How can a small protein grip a helical surface that offers little more than methyl groups and backbone at its centre? That is the problem posed by this site on PxpA, a 5-oxoprolinase subunit from Alphaproteobacteria. Alanines and a glycine lie among larger nonpolar side chains and charged groups, so a partner must fit both the shape and the charges.

Target sequence: MTRTIDLNADLGEGCGDDEGLMEVISSANIACGGHAGDEMSMRTALQLAKRHGVAAGAHPSYPDKEHFGRRSMTVEPEALLETLSMQIANLAGFAAEEFVTLRHVKPHGALYNDAARDPALAAVVLAAIRKVLPDAALVGLANSALEQAAHAAGHPFIAEGFADRVYTEEGFLLPRSEEGAVIEAESCRIAQALALAKGRPVATAKGDDITIPVETICVHGDTPGALNSAKAIRAALEHDGLAVRVATP

Starting minibinder, 71 residues: MDEEAFRRYLRTFQRYLLSEARELARRLGNEEDAAFLLEQLERLEKDGVDREAFREAWRVYRRLRREAERR

Co-folded model of the target and the binder:
Amino acid sequence: MTRTIDLNADLGEGCGDDEGLMEVISSANIACGGHAGDEMSMRTALQLAKRHGVAAGAHPSYPDKEHFGRRSMTVEPEALLETLSMQIANLAGFAAEEFVTLRHVKPHGALYNDAARDPALAAVVLAAIRKVLPDAALVGLANSALEQAAHAAGHPFIAEGFADRVYTEEGFLLPRSEEGAVIEAESCRIAQALALAKGRPVATAKGDDITIPVETICVHGDTPGALNSAKAIRAALEHDGLAVRVATP
Amino acid sequence: MDEEAFRRYLRTFQRYLLSEARELARRLGNEEDAAFLLEQLERLEKDGVDREAFREAWRVYRRLRREAERR
């Protein structure tokens, strides 16, 4: 039996090499107007995904282009539901016009991190998905409030792991502001990607082992070094006999 | 591309748009475009997937959404 893992990346953000990423990934998270993106960028990303056989999904965020969706915002739940629903719907409409099915939704930036730890925010994110595209899977941090919300509702979930981040004992990511939060050495990133993909333990910040069941690993292409690292991760997975293929929850 | 999966996707999204069209018609006081959109989406739900008709409905929906946001 061939073991599989999805590789996902953010697209349509106005940076990096979106076409180069298409040769590496099996799913794409397309910015849909909250933190980045407009009609042209959404259509271009959808067309690229279709041409390369890459699964497309929405990448909604707090509505903050100035900070690229990376700053936490206090937003009334109903207002947040509305903006997330509209972001997902905008991409969904353009996808329909381009003959592309949207298969997932992955929150961006601060929203992703906040919702991973806050059941009330996770519920709002899930409600937006269920309102607009009830069949689209929620992509979120493994063992997070996002996963718990999806499972409680019987909603398809794709558990995500990170090859370039240090995990805490609780299975969360060490905050980027902390020293040592980002794994810099390529060989260490590759080793962690392989461990995650094979269901093997990864090291925590305190040096303990933790197993994090994941179906997708996030890769980056916003710099030439990031794209090269993503290519190396894919090559290592394939060398070890894993197939890079979209997750089917 | 899975043709059946895309048809299911489109039908699901059209249902969302129909619900939104009913809300827009209420908020805009049955404006002519809102009534047109509602009629088109109800036709699509009854008659099935028509990509050209969807494209037109989607264009009208986006215009109405922008108008509602300005109010």

All structures and effects here are computed, with no assay behind them. Each variant is built from and compared with the working design, the best one so far.

## Variant 1: helix 3

W58R/R62E/R65H has a strongly negative predicted effect. The binder's Trp58 lies against target Asn90, Gly93 and Glu97; arginine pairs with Glu97 but approaches the positive charge of target Arg43. Meanwhile, Glu62 forfeits a salt bridge to target Glu39, and His65 trades packing on target Met86 for a hydrogen bond to Glu82. Any of the three may contribute, and the starting design stays.

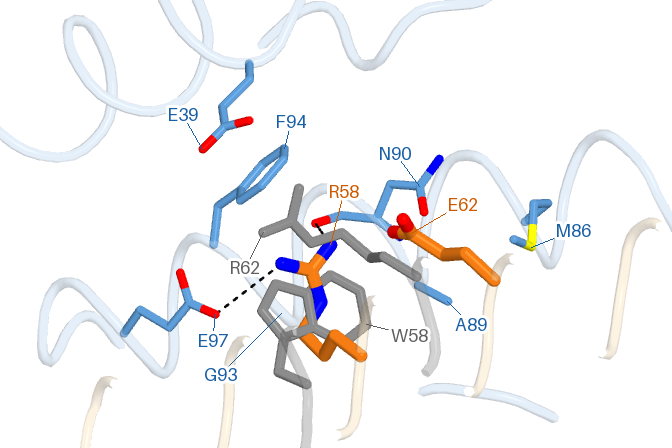
W58R/R62E near target Glu39, Asn90 and Glu97, with old side chains gray, new ones orange and target residues blue. The close-ups each come from a single predicted structure, whose polar contacts are dashed; some don't hold up in repeat predictions, and the text doesn't count them.

## Variant 2: helix 1

For A5T/F13A, the predicted effect is strongly negative. The binder's Ala5 only grazes the target, whereas Phe13 spans target Ala89, Ala92, Gly93, Val132 and Leu133. A lone methyl group may leave this patch underfilled, but the variant cannot be placed reliably, so its contacts are unknown.

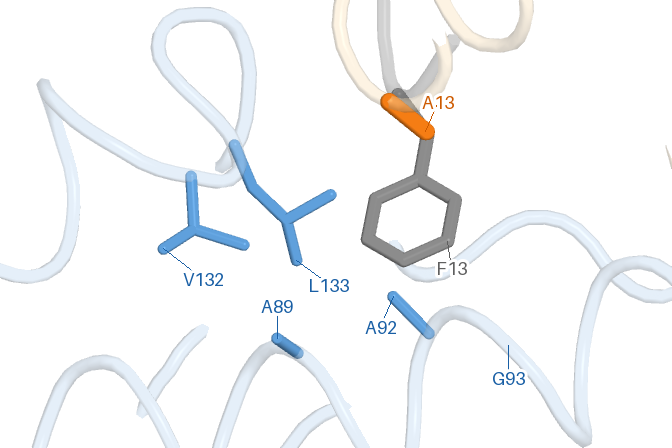
F13A beside target Ala89, Ala92, Gly93, Val132 and Leu133.

## Variant 3: two arginines

The predicted effect of R43E/R51M is positive. Binder position 43 makes no lasting target contact with either side chain. Met51 rests on target Phe99 as arginine did, and an uncharged chain may suit that ring better. Elsewhere, binder Glu20 gains a salt bridge to target Lys131, while binder Arg55 leaves target Glu97. Neither swap can be credited alone, and both enter the working design.

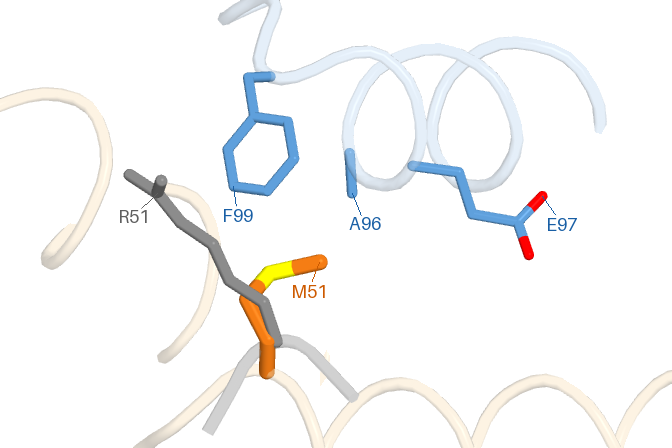
R51M beside target Ala96, Glu97 and Phe99.

## Variant 4: two rings

F6R/Y61V gives a large negative predicted effect. The binder's Phe6 covers target Ala96, Phe99 and Val100, whereas arginine merely brushes Thr101. Val61 gives up only light contacts with target Met86 and Ala89, so uncovering the nonpolar patch under Phe6 is the likelier cost.

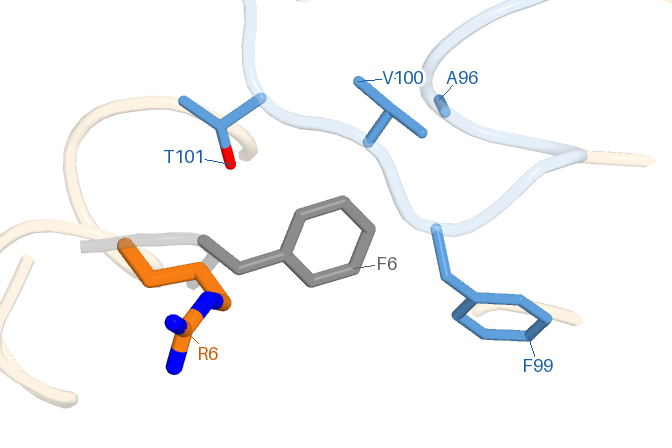
F6R with target Ala96, Phe99, Val100 and Thr101.

## Variant 5: shorter side chains

With M51A/F54S/R62L, the predicted effect is negative. The binder's Ala51 and Ser54 scarcely reach target Phe99 and Ala96, where their predecessors packed. Leu62 loses both the salt bridge to target Glu39 and the contact with Phe94. Three contact points thin out together, so their shares cannot be separated.

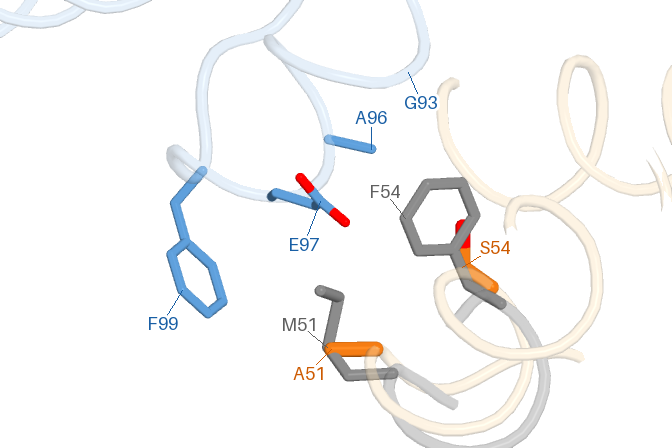
M51A/F54S near target Gly93, Ala96, Glu97 and Phe99.

## Variant 6: polar positions

T12Q/Q40K is neutral in its predicted effect. The binder's Gln12 reaches target Pro134 and hydrogen bonds to Asp135, while position 40 stays off the interface. Small packing losses at binder Phe13 and Phe54 may offset the gain, and the swaps are not kept.

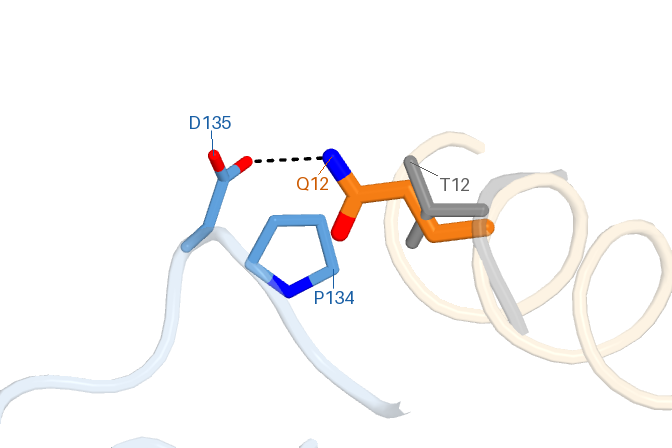
T12Q beside target Pro134 and Asp135.

## Variant 7: positions 8, 58 and 61

A negative predicted effect follows R8Y/W58N/Y61M. The binder's Asn58 hydrogen bonds to target Gly93 and Glu97 but lacks tryptophan's reach to Asn90 and Phe94. Tyr8 replaces a salt bridge to target Asp135 with a hydrogen bond, and Met61 makes no stable contact. Polar bonds may be a poor substitute for a ring's broad surface at position 58.

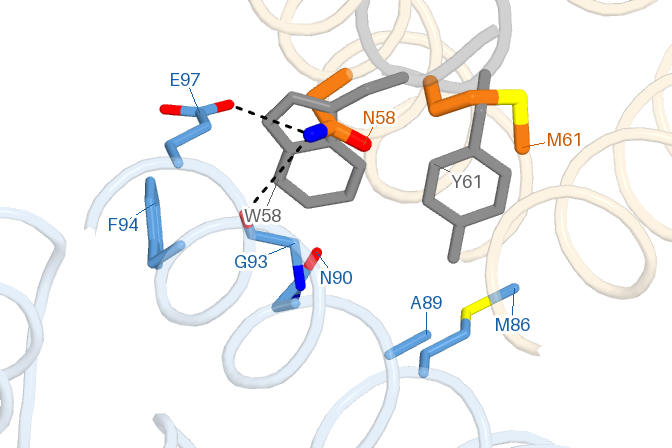
W58N/Y61M near target Met86, Asn90, Gly93, Phe94 and Glu97.

## Variant 8: three charges

For R27A/R62P/E69N, the prediction is negative. The binder's Arg27 and Arg62 lose their salt bridges to target Glu82 and Glu39, respectively, and Asn69 drops a faint contact with target Met86. Proline, lacking a backbone NH, may also disturb helix 3.

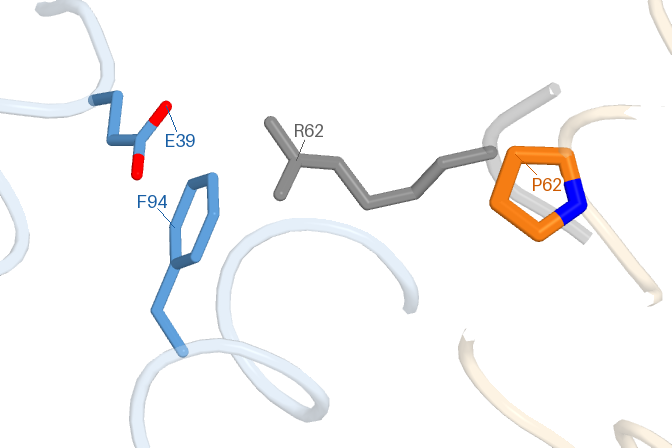
R62P with target Glu39 and Phe94.

## Variant 9: positions 8 and 65

R8H/R65N leaves the prediction essentially unchanged and is not adopted. The binder's His8 hydrogen bonds to target Asp135 in place of a salt bridge. Asn65 loses the bridge to target Glu82 and most contact with Met86. These two ion pairs appear dispensable, perhaps because water competes well for their charges.

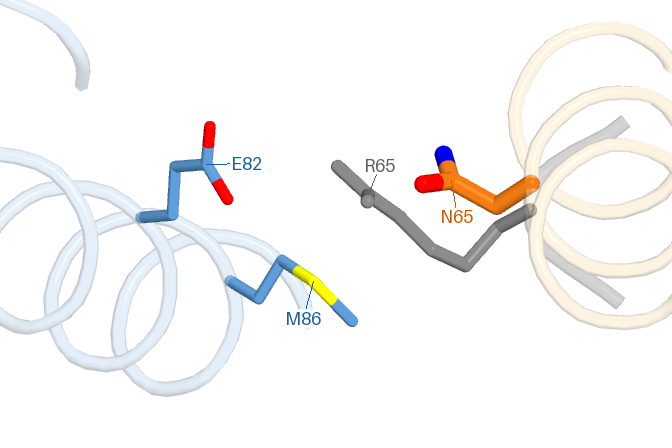
R65N beside target Glu82 and Met86.

## Variant 10: positions 6 and 16

The predicted effect of F6H/Y16A is strongly negative. The binder's His6 still meets target Ala96 and Phe99, adding a backbone hydrogen bond, but misses Val100. Tyr16 spans target Ala89, Lys131 and Val132, of which alanine retains only the last. Reduced nonpolar coverage at both positions is a plausible cause.

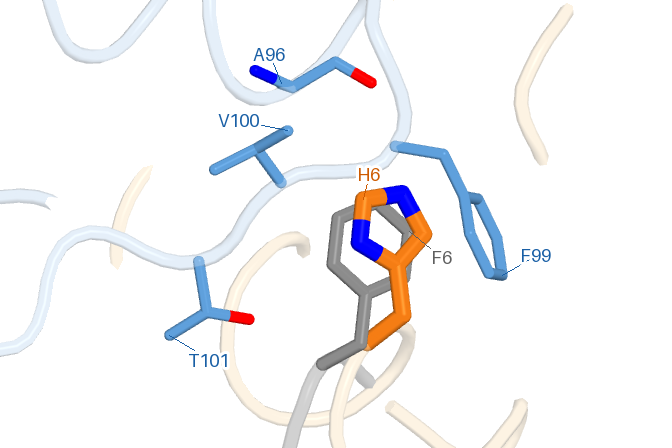
F6H near target Ala96, Phe99, Val100 and Thr101.

## Variant 11: positions 9 and 65

Y9L/R65N has a negative predicted effect. The binder's Tyr9 hydrogen bonds to the backbone of target Ala92 and nestles among Ala92, Ala96, Thr101, Leu102 and Leu133. Leucine has no hydroxyl and keeps only Thr101 and Leu133. Since R65N is tolerated in variant 9, Y9L is probably responsible.

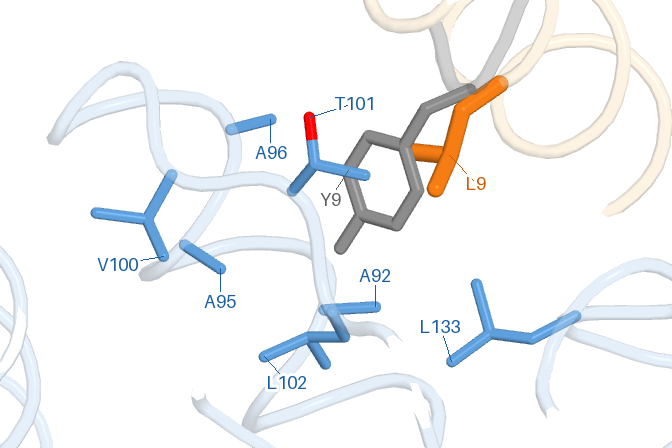
Y9L among target Ala92, Ala96, Thr101, Leu102 and Leu133.

## Variant 12: nonpolar side chains

For F13V/A57V/W58F, the predicted effect is positive. The binder's Phe58 preserves packing on target Asn90, Gly93, Phe94 and Glu97, suggesting that tryptophan's hydrogen bond to Glu97 is unnecessary. Val13 retains only target Ala92 from the former ring's contacts, Val57 stays off the interface, and binder Arg55 returns to target Glu97. These contacts do not clearly explain the gain. All three swaps join the working design.

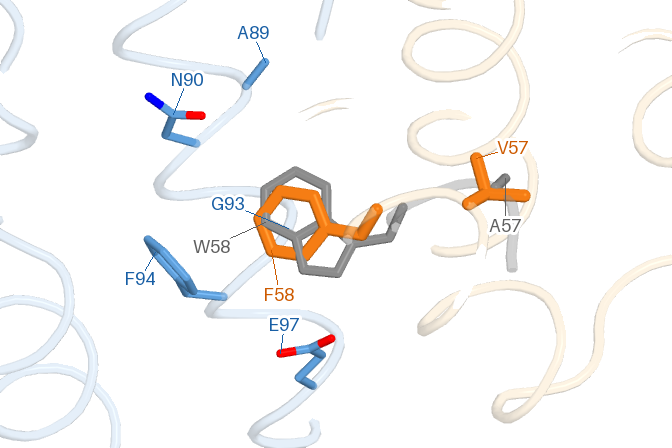
A57V/W58F near target Asn90, Gly93, Phe94 and Glu97.

## Variant 13: positions 51 and 65

M51D/R65P moves the prediction in the negative direction. The binder's Asp51, short and charged, hardly meets target Phe99, on which methionine rests. Pro65 loses target Glu82 and Met86. Because asparagine is tolerated there, any cost from proline may lie more in helix distortion.

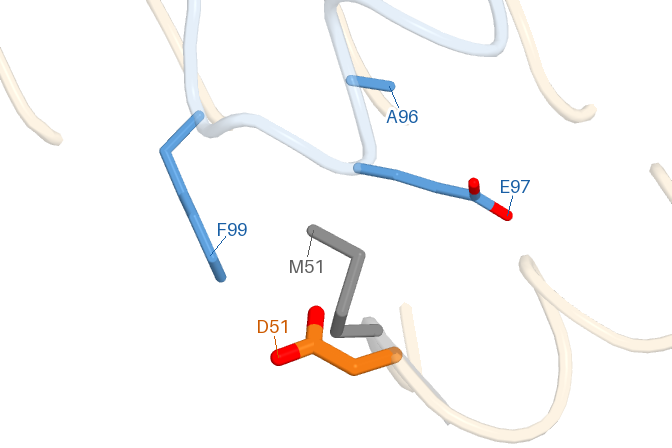
M51D beside target Ala96, Glu97 and Phe99.

## Variant 14: positions 16 and 69

Y16D/E69R brings a large negative predicted effect, and no dependable binding arrangement emerges. The binder's Glu69 only skims target Met86, so suspicion falls on Asp16. It would put a carboxylate where tyrosine covers target Ala89, Lys131 and Val132.

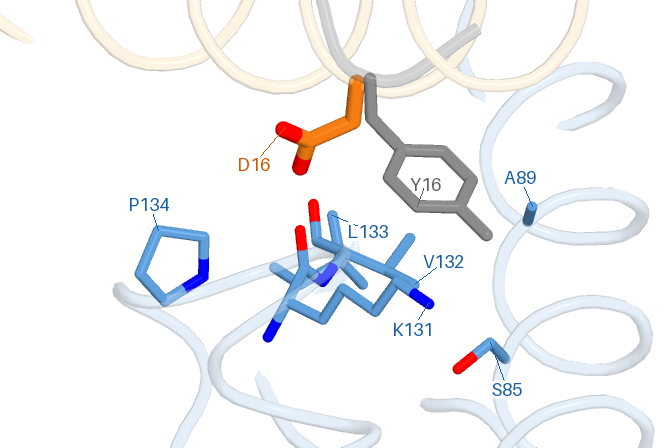
Y16D, overlaid on the working design's pose, near target Ala89, Lys131 and Val132.

## Variant 15: positions 10, 16 and 62

With L10D/Y16L/R62W, the predicted effect is strongly negative. The binder's Asp10 loses target Ala96, and Leu16 exchanges target Val132 for Met86. Trp62 lies against target Glu39, Met42, Asn90 and Phe94 but cannot form arginine's salt bridge. Binder Phe6, though unchanged, loses its whole patch, suggesting a wider shift that the new packing does not repay.

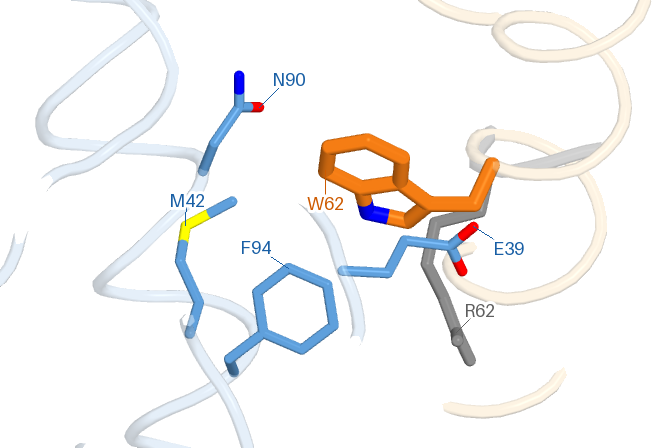
R62W near target Glu39, Met42, Asn90 and Phe94, with the old binder overlaid on the new pose.

## Variant 16: positions 8, 16 and 58

The prediction for R8K/Y16V/F58D is strongly negative. The binder's Lys8 preserves the bridge to target Asp135, but Val16 reaches only target Val132. Asp58 gives up the ring's packing and sets a negative charge near target Glu97. Lost coverage and repulsion probably combine.

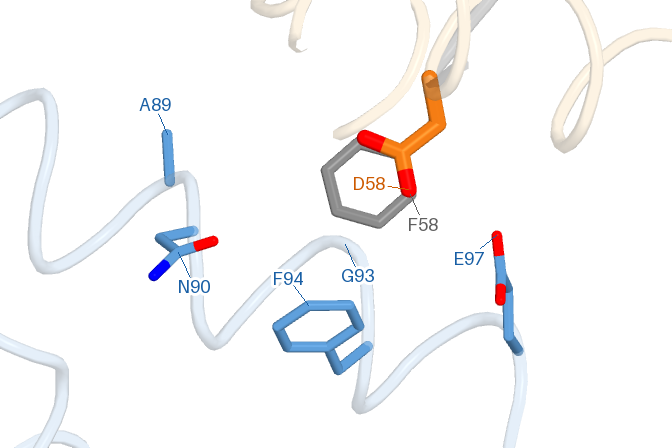
F58D beside target Asn90, Gly93, Phe94 and Glu97.

## Variant 17: positions 6, 13 and 20

F6M/V13N/E20D has a strongly negative predicted effect. Without a trustworthy model of this complex, only the old contacts offer clues. On the binder, Met6 removes the ring beside target Phe99, Asn13 brings a polar amide to target Ala92, and Asp20 shortens the partner of target Lys131.

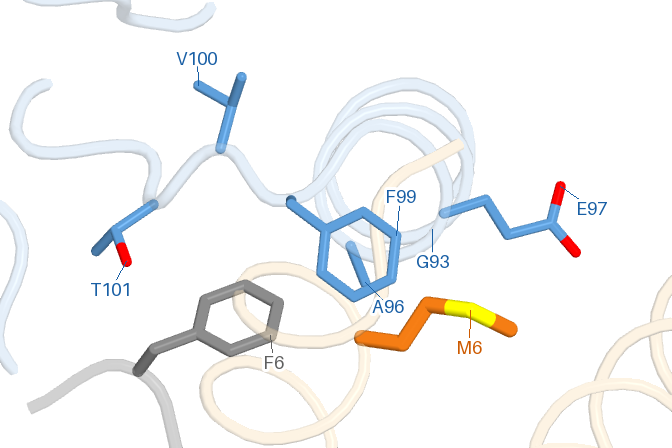
F6M, overlaid on the working design's pose, near target Ala96, Phe99 and Val100.

## What the site asks of a binder

The best design overall is variant 12, which carries F13V/R43E/R51M/A57V/W58F relative to the start and has a confidently predicted interface.

Final sequence: MDEEAFRRYLRTVQRYLLSEARELARRLGNEEDAAFLLEQLEELEKDGVDMEAFREVFRVYRRLRREAERR

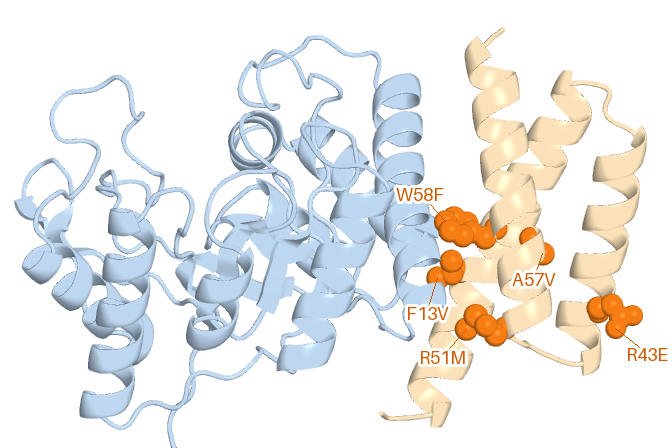
The final complex, with the target pale blue, the binder pale orange and side chains that differ from the start as orange spheres.

The predictions favor aromatic coverage from two binder helices, although no swap is tested alone. On helix 1, Phe6 covers target Ala96, Phe99 and Val100, Tyr9 combines packing with a hydrogen bond to target Ala92, and Tyr16 spans target Ala89, Lys131 and Val132. Position 13 accepts valine or phenylalanine, while variants carrying alanine or asparagine fare poorly.

On helix 3, the favored residues are methionine at 51 against target Phe99, rings at 54 and 58 around target Gly93, and arginine at 62 to pair with target Glu39. The salt bridges from binder positions 8 and 65 seem optional. The predictions argue against shrinking or charging the rings at 6, 9, 16 and 58, placing aspartate against nonpolar patches or target Glu97, and putting proline in helix 3.